# Design review: a minibinder against a Bacillota isoleucine patch protein

The target was a Bacillota protein of the carbonic anhydrases/acetyltransferases isoleucine patch superfamily.

Target sequence, possibly a single domain: MAYYVAEGAVIKGNITIGEDSGIWYNATIRGDSNQIAIGSRTNVQDNAVVHVSSGYLVSIGNDVTIGHGAIVHGCTVGSNTLIGMGAIILNGAVIGDNCIIGAGALVTQNTHIADGSLAFGNPAKVIRSLTPEEIRETGNNAQRYVNAAKAQLREVNCE

Starting binder sequence: GSFFFSEEAKKLLKKFFDDFKILKKLFSGEQPSEEEIKEMLEKMMKKAKSKQQLAEMMQMFLFAGGIDFKLFKKAFNSVDGFNEDQFYDFIFG

This is the structural model for those sequences.
């Protein structure tokens, strides 16, 4: 059961991370006042922050992409979802499966975004449903990161 | 085929892009040409102040604009200095 942790990443507290996931450069995952569960084949990219508040755990599903510099805070993120780079997801938000949250978007507290949604903006608004191709391409990207994480693990083990 | 734009989507696209000819074309349900997409990408490259802002603009144009994925990717790959790996980096992270 292996997941990749890049240089500079910080993982501290009550954290579970599933197989084939990757925690990339300078990402911070801190489960100090509640738990953080991260599924399998999920990538938390450079400088992303995953954090909790008392009463607001984090649940992140499988095949999720958490883009560079995103903040995922006290919320639920469904499987096969893309959180765009620099997006901010606040306490109590619930983002479903097969979603794209646009780069730089702000998903405000307690906002529910249904499965298969495309959301953009500050504050984020759902603007339409995703197409089957968009859902498939989001999953393909998660797999790209699985492959990258496995390549990194092979390099470390061969040294 | 028709692609419906909510008033929220229209406002968002108008906020981000000032090329009203392309926006009007999108809102009428027409796909831009490969060359029109390339020109917009080149404008975004000049206007964006960061990688994050460029990614936001590209994602907005592609997804909120309802542009055909294969057509957008083809146009992206035709821009000098861009390749398919960078396409995925910008669009998906």
């Amino acid at each position: 059961m292996a997941y990749y942790v890049a240089e500079g990443a910080v993982i501290k507290g009550n954290i579970t991370i599933g197989e084939d996931s990757g925690i990339w450069y300078n990402a911070t995952i801190r489960g100090d006042s509640n738990q953080i569960a991260i599924g399998s084949r999920t990538n938390v990219q450079d400088n992303a922050v995953v954090h909790v508040s008392s009463g607001y755990l984090v649940s992140i599903g499988n095949d999720v992409t958490i883009g560079h510099g995103a903040i995922v805070h006290g919320c639920t993120v469904g499987s096969n979802t893309l959180i765009g780079m620099g997006a901010i997801i606040l306490n109590g938000a619930v983002i479903g499966d097969n979603c794209i949250i646009g780069a730089g978007a702000l998903v405000t507290q307690n906002t529910h975004i249904a499965d298969g949604s495309l959301a953009f903006g500050n504050p984020a608004k759902v603007i339409r449903s995703l197409t089957p191709e968009e859902i498939r391409e989001t999953g393909n990207n998660a797999q790209r990161y699985v492959n990258a994480a496995k390549a990194q693990l092979r390099e470390v083990n061969c040294e | 085929g028709s692609f419906f734009f909510s008033e929220e989507a229209k406002k968002l696209l108008k906020k981000f892009f000032d090329d009203f000819k392309i926006l009007k074309k999108l809102f009428s349900g027409e796909q831009p040409s490969e060359e029109e997409i390339k020109e917009m990408l080149e404008k975004m490259m000049k206007k964006a102040k960061s990688k994050q802002q460029l990614a936001e603009m590209m994602q907005m144009f592609l997804f909120a604009g309802g542009i055909d994925f294969k057509l957008f990717k083809k146009a992206f790959n035709s821009v000098d200095g861009f390749n398919e790996d960078q396409f995925y980096d910008f669009i998906f992270g």

All structures and binding outcomes here were predicted by computation, and none was measured.

## Round 1

A9D and M60K put charges at two nonpolar binder positions: A9 had rested against target I127, and M60 against target F120. For this pair, predicted binding was lower, so the starting design remained the parent sequence.

K60 still reached target F120, but D9 had no stable partner, and binder L12 and Q52 lost their contacts with target F120 and M85, respectively. Either charge may have been costly beside a hydrophobic surface.

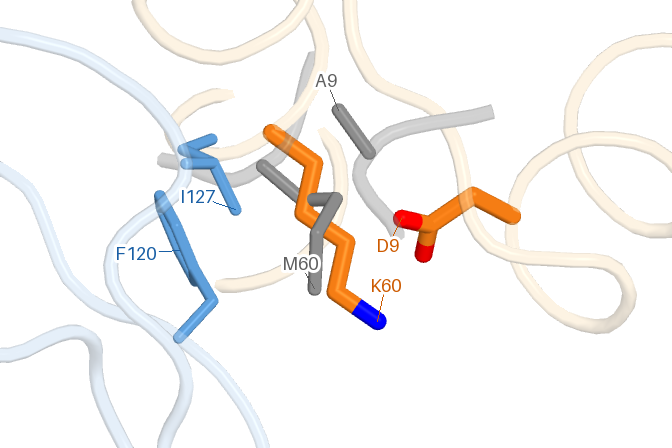
M60K and A9D near target F120 and I127, with old side chains in gray, new ones in orange and target residues in blue. Throughout, dashed lines are the polar contacts of just the one model drawn; some don't hold up in repeat predictions, and the text doesn't count them.

## Round 2

S6D changed a loop residue that grazed target I127. F92S changed a helix 6 residue that lay against target E137, T138 and N141 and hydrogen-bonded to N141 through its backbone. Predicted binding after these substitutions appeared reduced, and both were dropped.

D6 still only grazed the target. S92 hydrogen-bonded to target N141 but no longer covered E137 or T138, and binder F69 left target E133. Losing the ring's broad contact seemed the likelier cause.

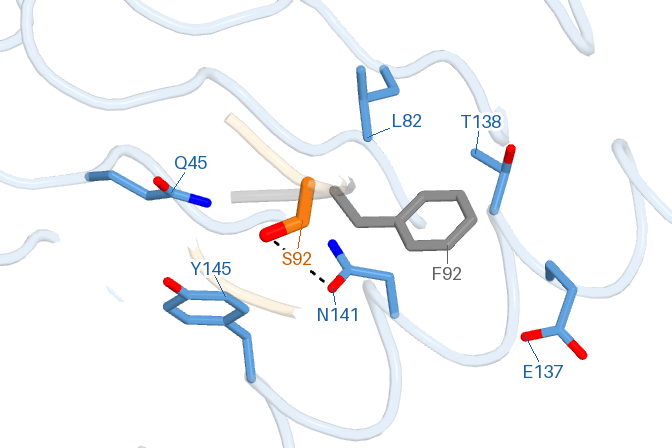
F92S among target L82, E137, T138 and N141.

## Round 3

A55S added a hydroxyl where helix 4 met target M85, and Y88N replaced a helix 6 ring that leaned on target R144. Versus the parent sequence, this variant was predicted to be the stronger binder, and both substitutions were carried forward.

N88 stayed against target R144 and added a hydrogen bond, a natural pairing of amide oxygen and arginine. S55 kept its contact with target M85, binder K51 joined it, and binder Q52 reached target G86 and G104. The new bond, a closer seating of helix 4, or both could have helped.

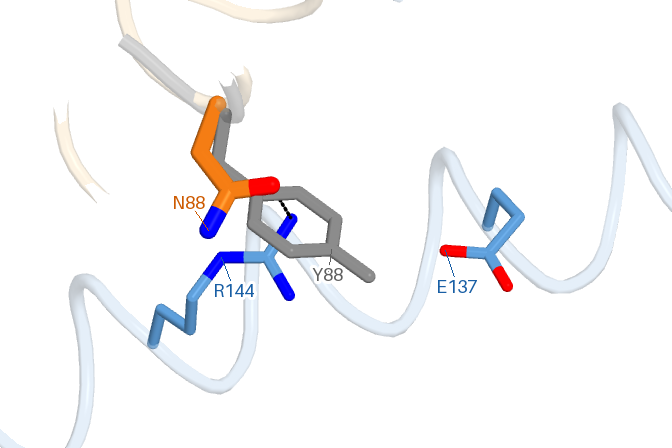
Y88N beside target E137 and R144.

## Round 4

Q59M replaced a glutamine that touched target F120 and hydrogen-bonded to the backbone of target A103. N88F put a ring back against target R144. For this variant, the modelled interface bound worse, and the parent sequence was kept.

M59 contacted target G102, A103 and F120, and F88 touched target R144, but neither kept its predecessor's hydrogen bond. Binder F92 gained target L82 while losing T138 and its bond to N141. The added nonpolar contact apparently did not offset these losses, although this round could not apportion the cost.

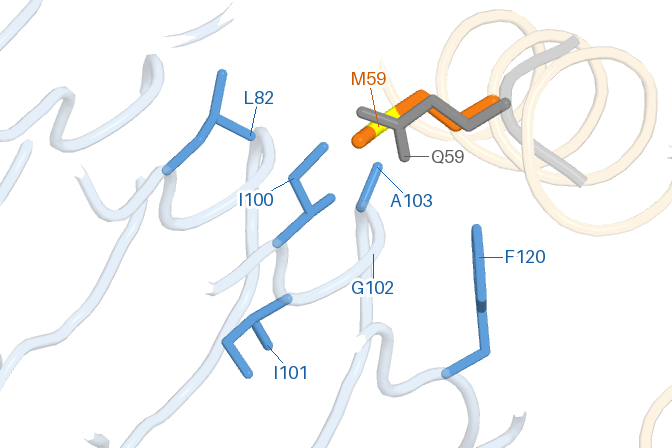
Q59M near target G102, A103 and F120.

## Round 5

Q52H altered a residue touching target M85, G86 and G104. F63Y added a hydroxyl to a ring seated against target I100, L118 and E134, at a position whose backbone bonded to target R128. For these substitutions, computed binding was lower, and neither was retained.

H52 bonded to the backbone of target H68 but left G104. Y63 kept the old contacts and added target F120. Farther away, binder N88 and F92 lost their hydrogen bonds to target R144 and N141, suggesting that accommodating the changes on helix 4 had disturbed helix 6.

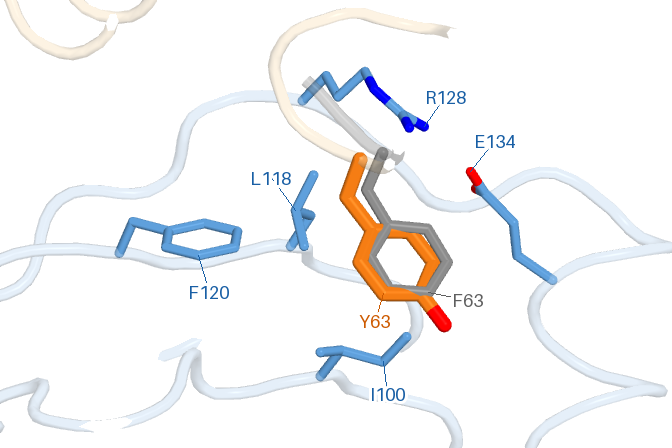
F63Y among target I100, L118, F120, R128 and E134.

## Round 6

F3V shrank a loop residue lying on target R128 and T131, while M60T shortened a side chain touching target F120. Predicted binding afterward appeared unchanged, and the parent sequence stood.

V3 made no lasting contact, and T60 only brushed target F120. Neither original contact therefore seemed essential.

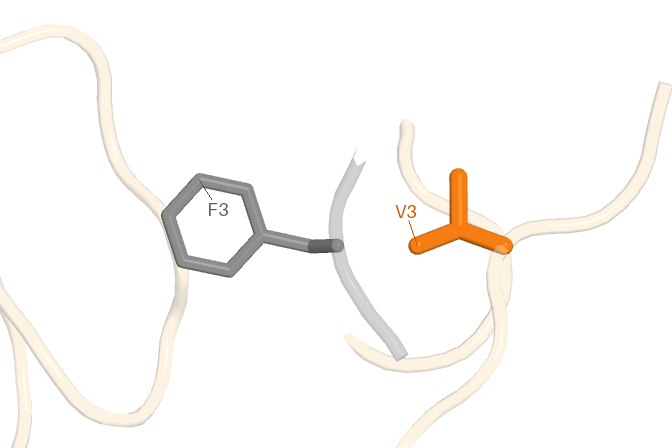
F3V, with the old binder laid onto the new pose and no target residue close enough to draw.

## Round 7

F3Y added a hydroxyl to the ring on target R128 and T131, and Q59M again replaced the amide bonded to target A103. Versus the parent sequence, the variant was expected to bind about equally well, and it was not adopted.

Y3 only skimmed target I127 and R128, while M59 lay against target G102, A103 and F120. Binder F92 again lost its bond to target N141. Because that loss and Q59M were tolerated here, N88F became the likelier liability in round 4.

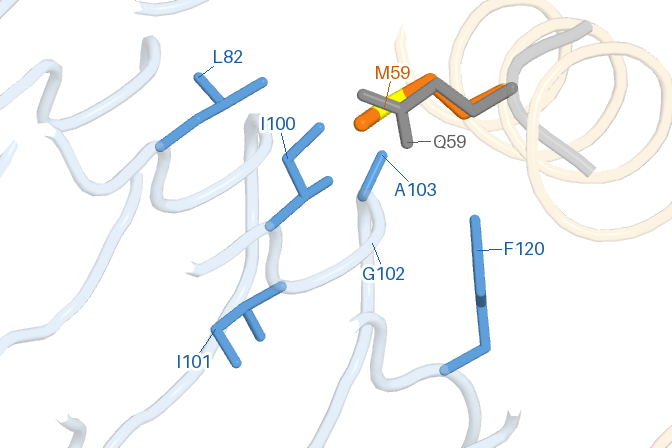
Q59M alongside target G102, A103 and F120.

## Round 8

S6F and D89H enlarged two residues with only glancing contacts, S6 near target I127 and D89 near target H68 and M85. For this variant, the computed interface bound about the same, so the parent sequence stayed.

F6 remained marginal. H89 settled against target H68 and M85, but binder K51 left M85 and binder F3 left target R128. The gains and losses may have cancelled.

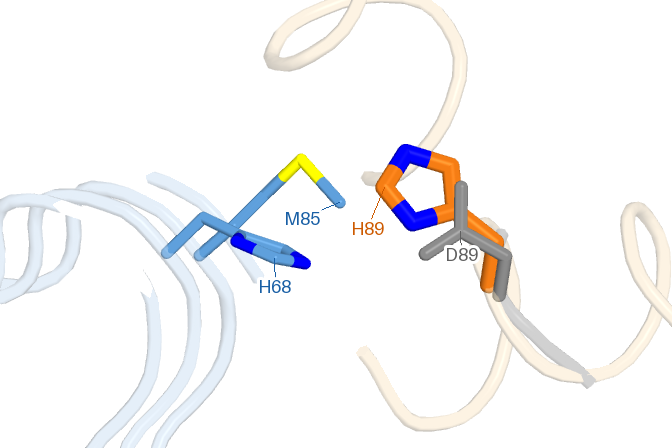
D89H beside target H68 and M85.

## Round 9

A9W placed a large ring where alanine had touched target I127. G93F added another at the binder's C-terminus, whose backbone hydrogen-bonded to target Q45 and Y145. For this pair, predicted binding was much lower, and both were discarded.

F93 kept those bonds and added contacts with target L82, G84, M85 and A103. However, W9 found no steady partner, and binder Q52 lost target G86 and G104. Bulk at either position may have shifted the binder's seating, though the contacts alone did not explain so large a drop.

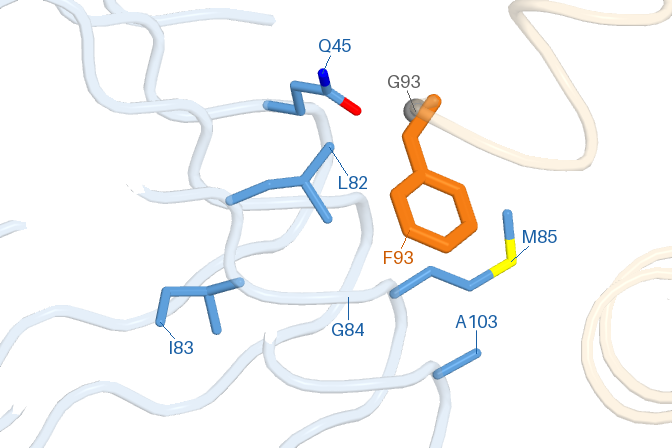
G93F among target Q45, L82, G84, M85 and A103.

## Round 10

A9D introduced a charge beside target I127, and F92S removed the ring covering target E137, T138 and N141. Predicted binding after this combination appeared sharply reduced, and the parent sequence was retained.

The variant could not be placed reliably on the target, so its contacts were unknown. Each substitution had already featured in an unfavorable pair, and removing nonpolar contact at two separate sites plausibly compounded the damage.

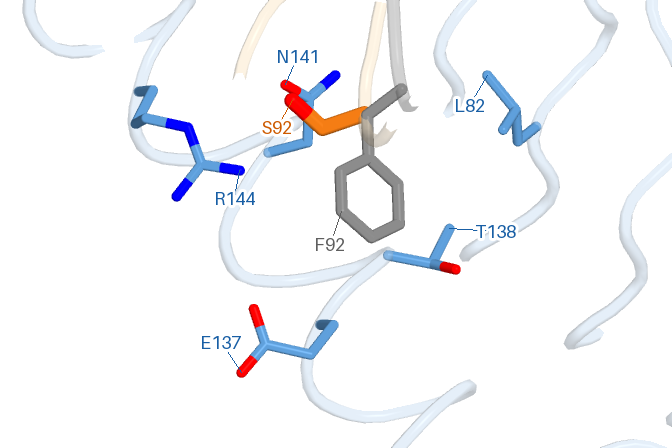
F92S near target E137, T138 and N141, with the variant laid onto the earlier design's pose.

## Round 11

G66Q gave a side chain to a loop position with no regular target contact. F69M replaced a helix 5 ring lying against target E133 and E137. Versus the parent sequence, this variant was modelled as the stronger binder, and it became the new parent sequence.

Q66 reached target R128, which binder F3 no longer contacted, and M69 retained only target E137. Glutamine may have been a better neighbor for the arginine, or flexible methionine may have fitted the acidic edge more easily. Neither was tested alone.

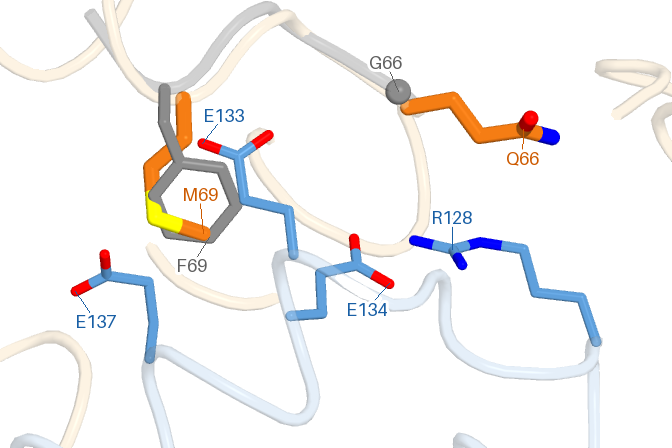
F69M and G66Q near target R128, E133, E134 and E137.

## Round 12

E56Q neutralized a residue touching target A103, and M60I put a branched hydrophobic side chain where methionine met target F120. For this variant, the interface was predicted to bind better, and both substitutions were kept.

Q56 gained a hydrogen bond to the backbone of target A103, I60 maintained contact with target F120, and binder S6 bonded to the backbone of target I127. Unlike a carboxylate, an amide can donate a hydrogen bond to a backbone carbonyl. That offered a plausible explanation, although I60 may also have contributed.

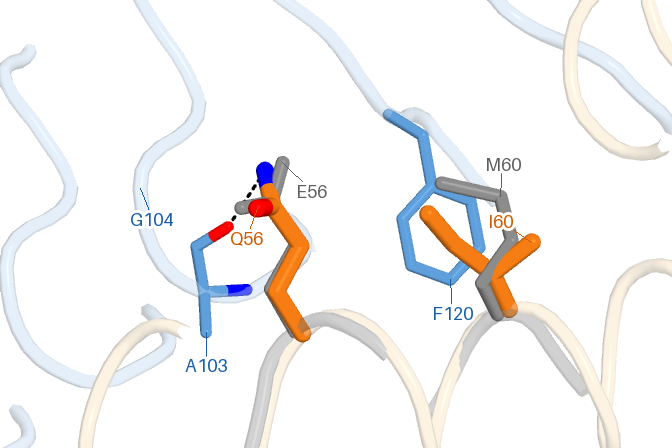
E56Q and M60I beside target A103, G104 and F120.

## Round 13

A9G removed a helix 1 methyl group that by now only grazed target I127. K51F replaced a lysine resting on target M85. For these substitutions, expected binding was lower, and the parent sequence was unchanged.

G9 still grazed target I127 and F51 still touched target M85, so the contacts gave no explanation. Glycine's flexibility might have destabilized the helix.

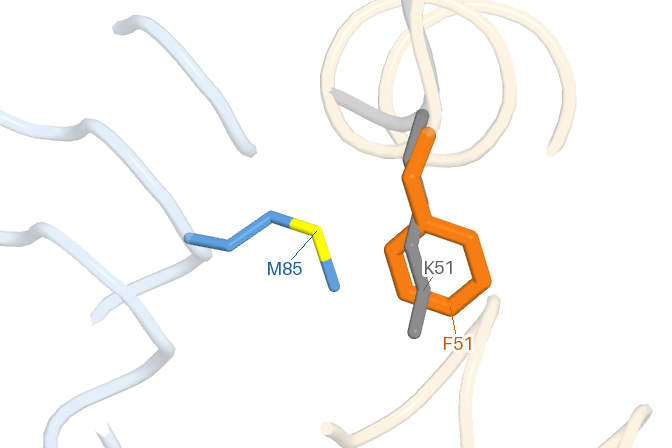
K51F beside target M85.

## Round 14

K51F, at the contact with target M85, was next paired with N83D, in a binder loop with no persistent target contact. Computed binding after this pair appeared reduced, and neither was adopted.

F51 kept the contact, and D83 gained none. A second decline involving K51F cast suspicion on it, but the contacts again showed no cause, and an effect of the added negative charge could not be excluded.

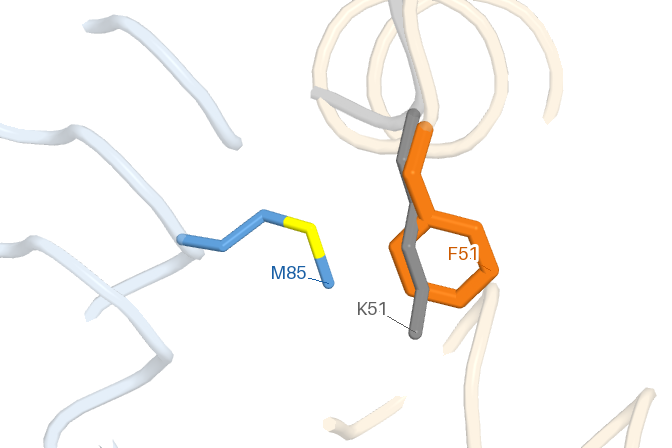
K51F and the neighboring target residue M85.

## Round 15

A9G trimmed the alanine near target I127, while N88D made an acid of the amide hydrogen-bonded to target R144. Versus the parent sequence, the variant was predicted to be the weaker binder and was set aside.

G9 stayed peripheral. Binder D88 and D89 both formed salt bridges with target R144. These may not have repaid the cost of partly stripping water from the charges, or glycine in helix 1 may have outweighed any benefit.

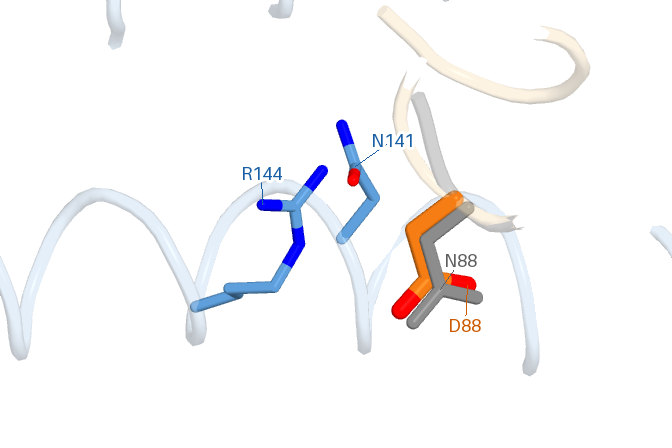
N88D near target N141 and R144.

## Round 16

Q56W replaced an amide bonded to the backbone of target A103. F63L replaced the ring contacting target I100, L118, F120 and E134. For this variant, the modelled interface bound worse, and the parent sequence held.

L63 preserved all those partners and the backbone bond to target R128. W56 touched target A103 without a hydrogen bond, while binder K51 and Q52 lost target M85 and G86, respectively. This pointed toward the bulky tryptophan, though leucine may also have filled its site less fully.

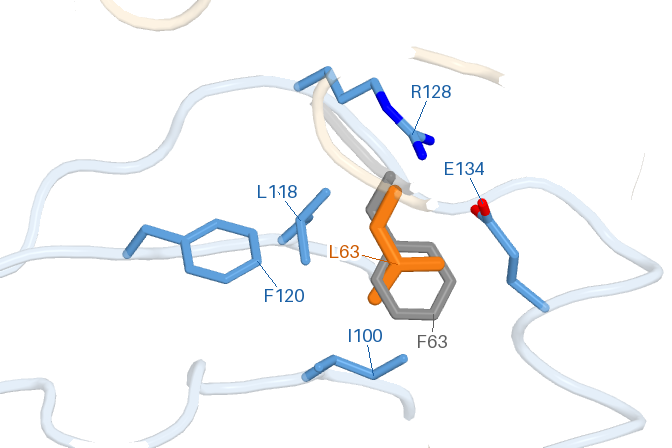
F63L among target I100, L118, F120, R128 and E134.

## Round 17

A9W enlarged the residue skimming target I127, and Q59D put a short acid where glutamine had bonded to target A103 and touched F120. For this pair, predicted binding was far lower, and both were rejected.

No dependable bound structure emerged. A carboxylate would probably be poorly accommodated between backbone and an aromatic ring, but A9W had also accompanied the large decline in round 9, so either could have been responsible.

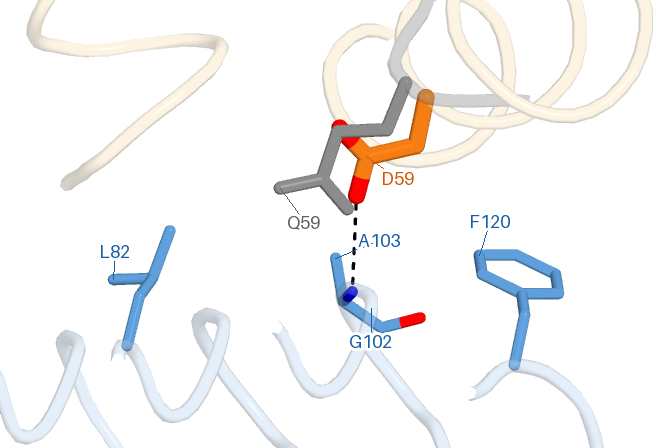
Q59D near target L82, G102, A103 and F120.

## Round 18

E8D shortened a helix 1 acid that lay against target K125, and Q59M once more replaced the glutamine at target A103 and F120. Predicted binding after these substitutions appeared unchanged, and they were not carried forward.

D8 only brushed target K125 and I127, and binder S6 lost its bond to I127. M59 again covered target G102, A103 and F120, suggesting that nonpolar contact could stand in for the hydrogen bond at this position.

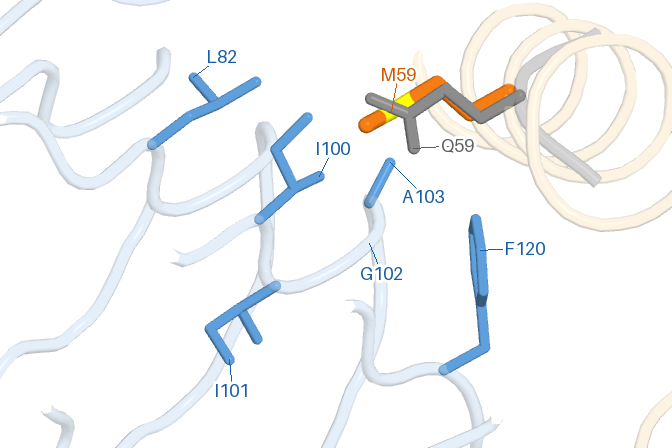
Q59M beside target G102, A103 and F120.

## The resulting design

The best design came from round 12. It carried A55S, E56Q, M60I, G66Q, F69M and Y88N, and was predicted to bind far better than the start, with a confidently modelled interface.

Final binder sequence: GSFFFSEEAKKLLKKFFDDFKILKKLFSGEQPSEEEIKEMLEKMMKKAKSKQQLSQMMQIFLFAGQIDMKLFKKAFNSVDGFNEDQFNDFIFG

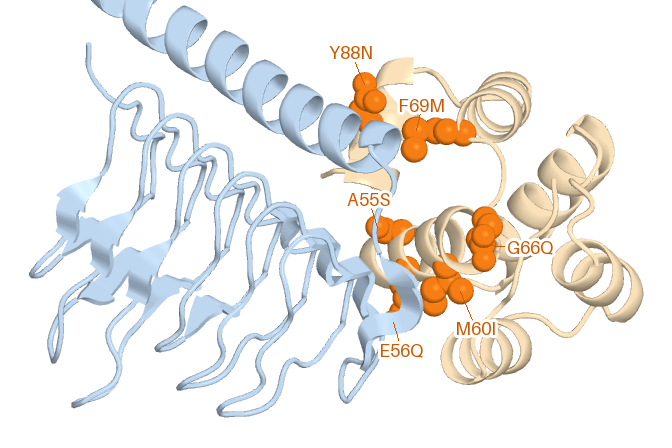
The final complex, with the target in pale blue, the binder in pale orange and side chains that differ from the start as orange spheres.

## What this target wants from a binder

Substitutions were always paired, so preferences at single positions remained inferences. Binder helix 4 carried much of the interface. There, the predictions favored hydrophobic I60 against target F120 and F63 against target I100, L118 and F120. They favored neutral glutamines at binder positions 56 and 59 for the backbone of target A103, with methionine tolerated at 59. Binder K51, Q52 and a small S55 gathered around target M85.

Toward the binder's C-terminus, the predictions favored a neutral amide at 88 for target R144, an aromatic ring at 92 across target E137, T138 and N141, and glycine at 93, bonded through its backbone to target Q45 and Y145. Binder Q66, at target R128, was favored together with M69, although M69 had no steady contact in the final model. Binder positions 3, 8 and 89 appeared more forgiving.

The predictions disfavored pairs that put charges at binder positions 9, 59 or 60, added bulky rings at 9, 51, 56 or 93, placed glycine at 9, or removed the ring at 92. Pairs that replaced F63 or N88 also fared worse, even when the new residue brought additional contacts or a salt bridge.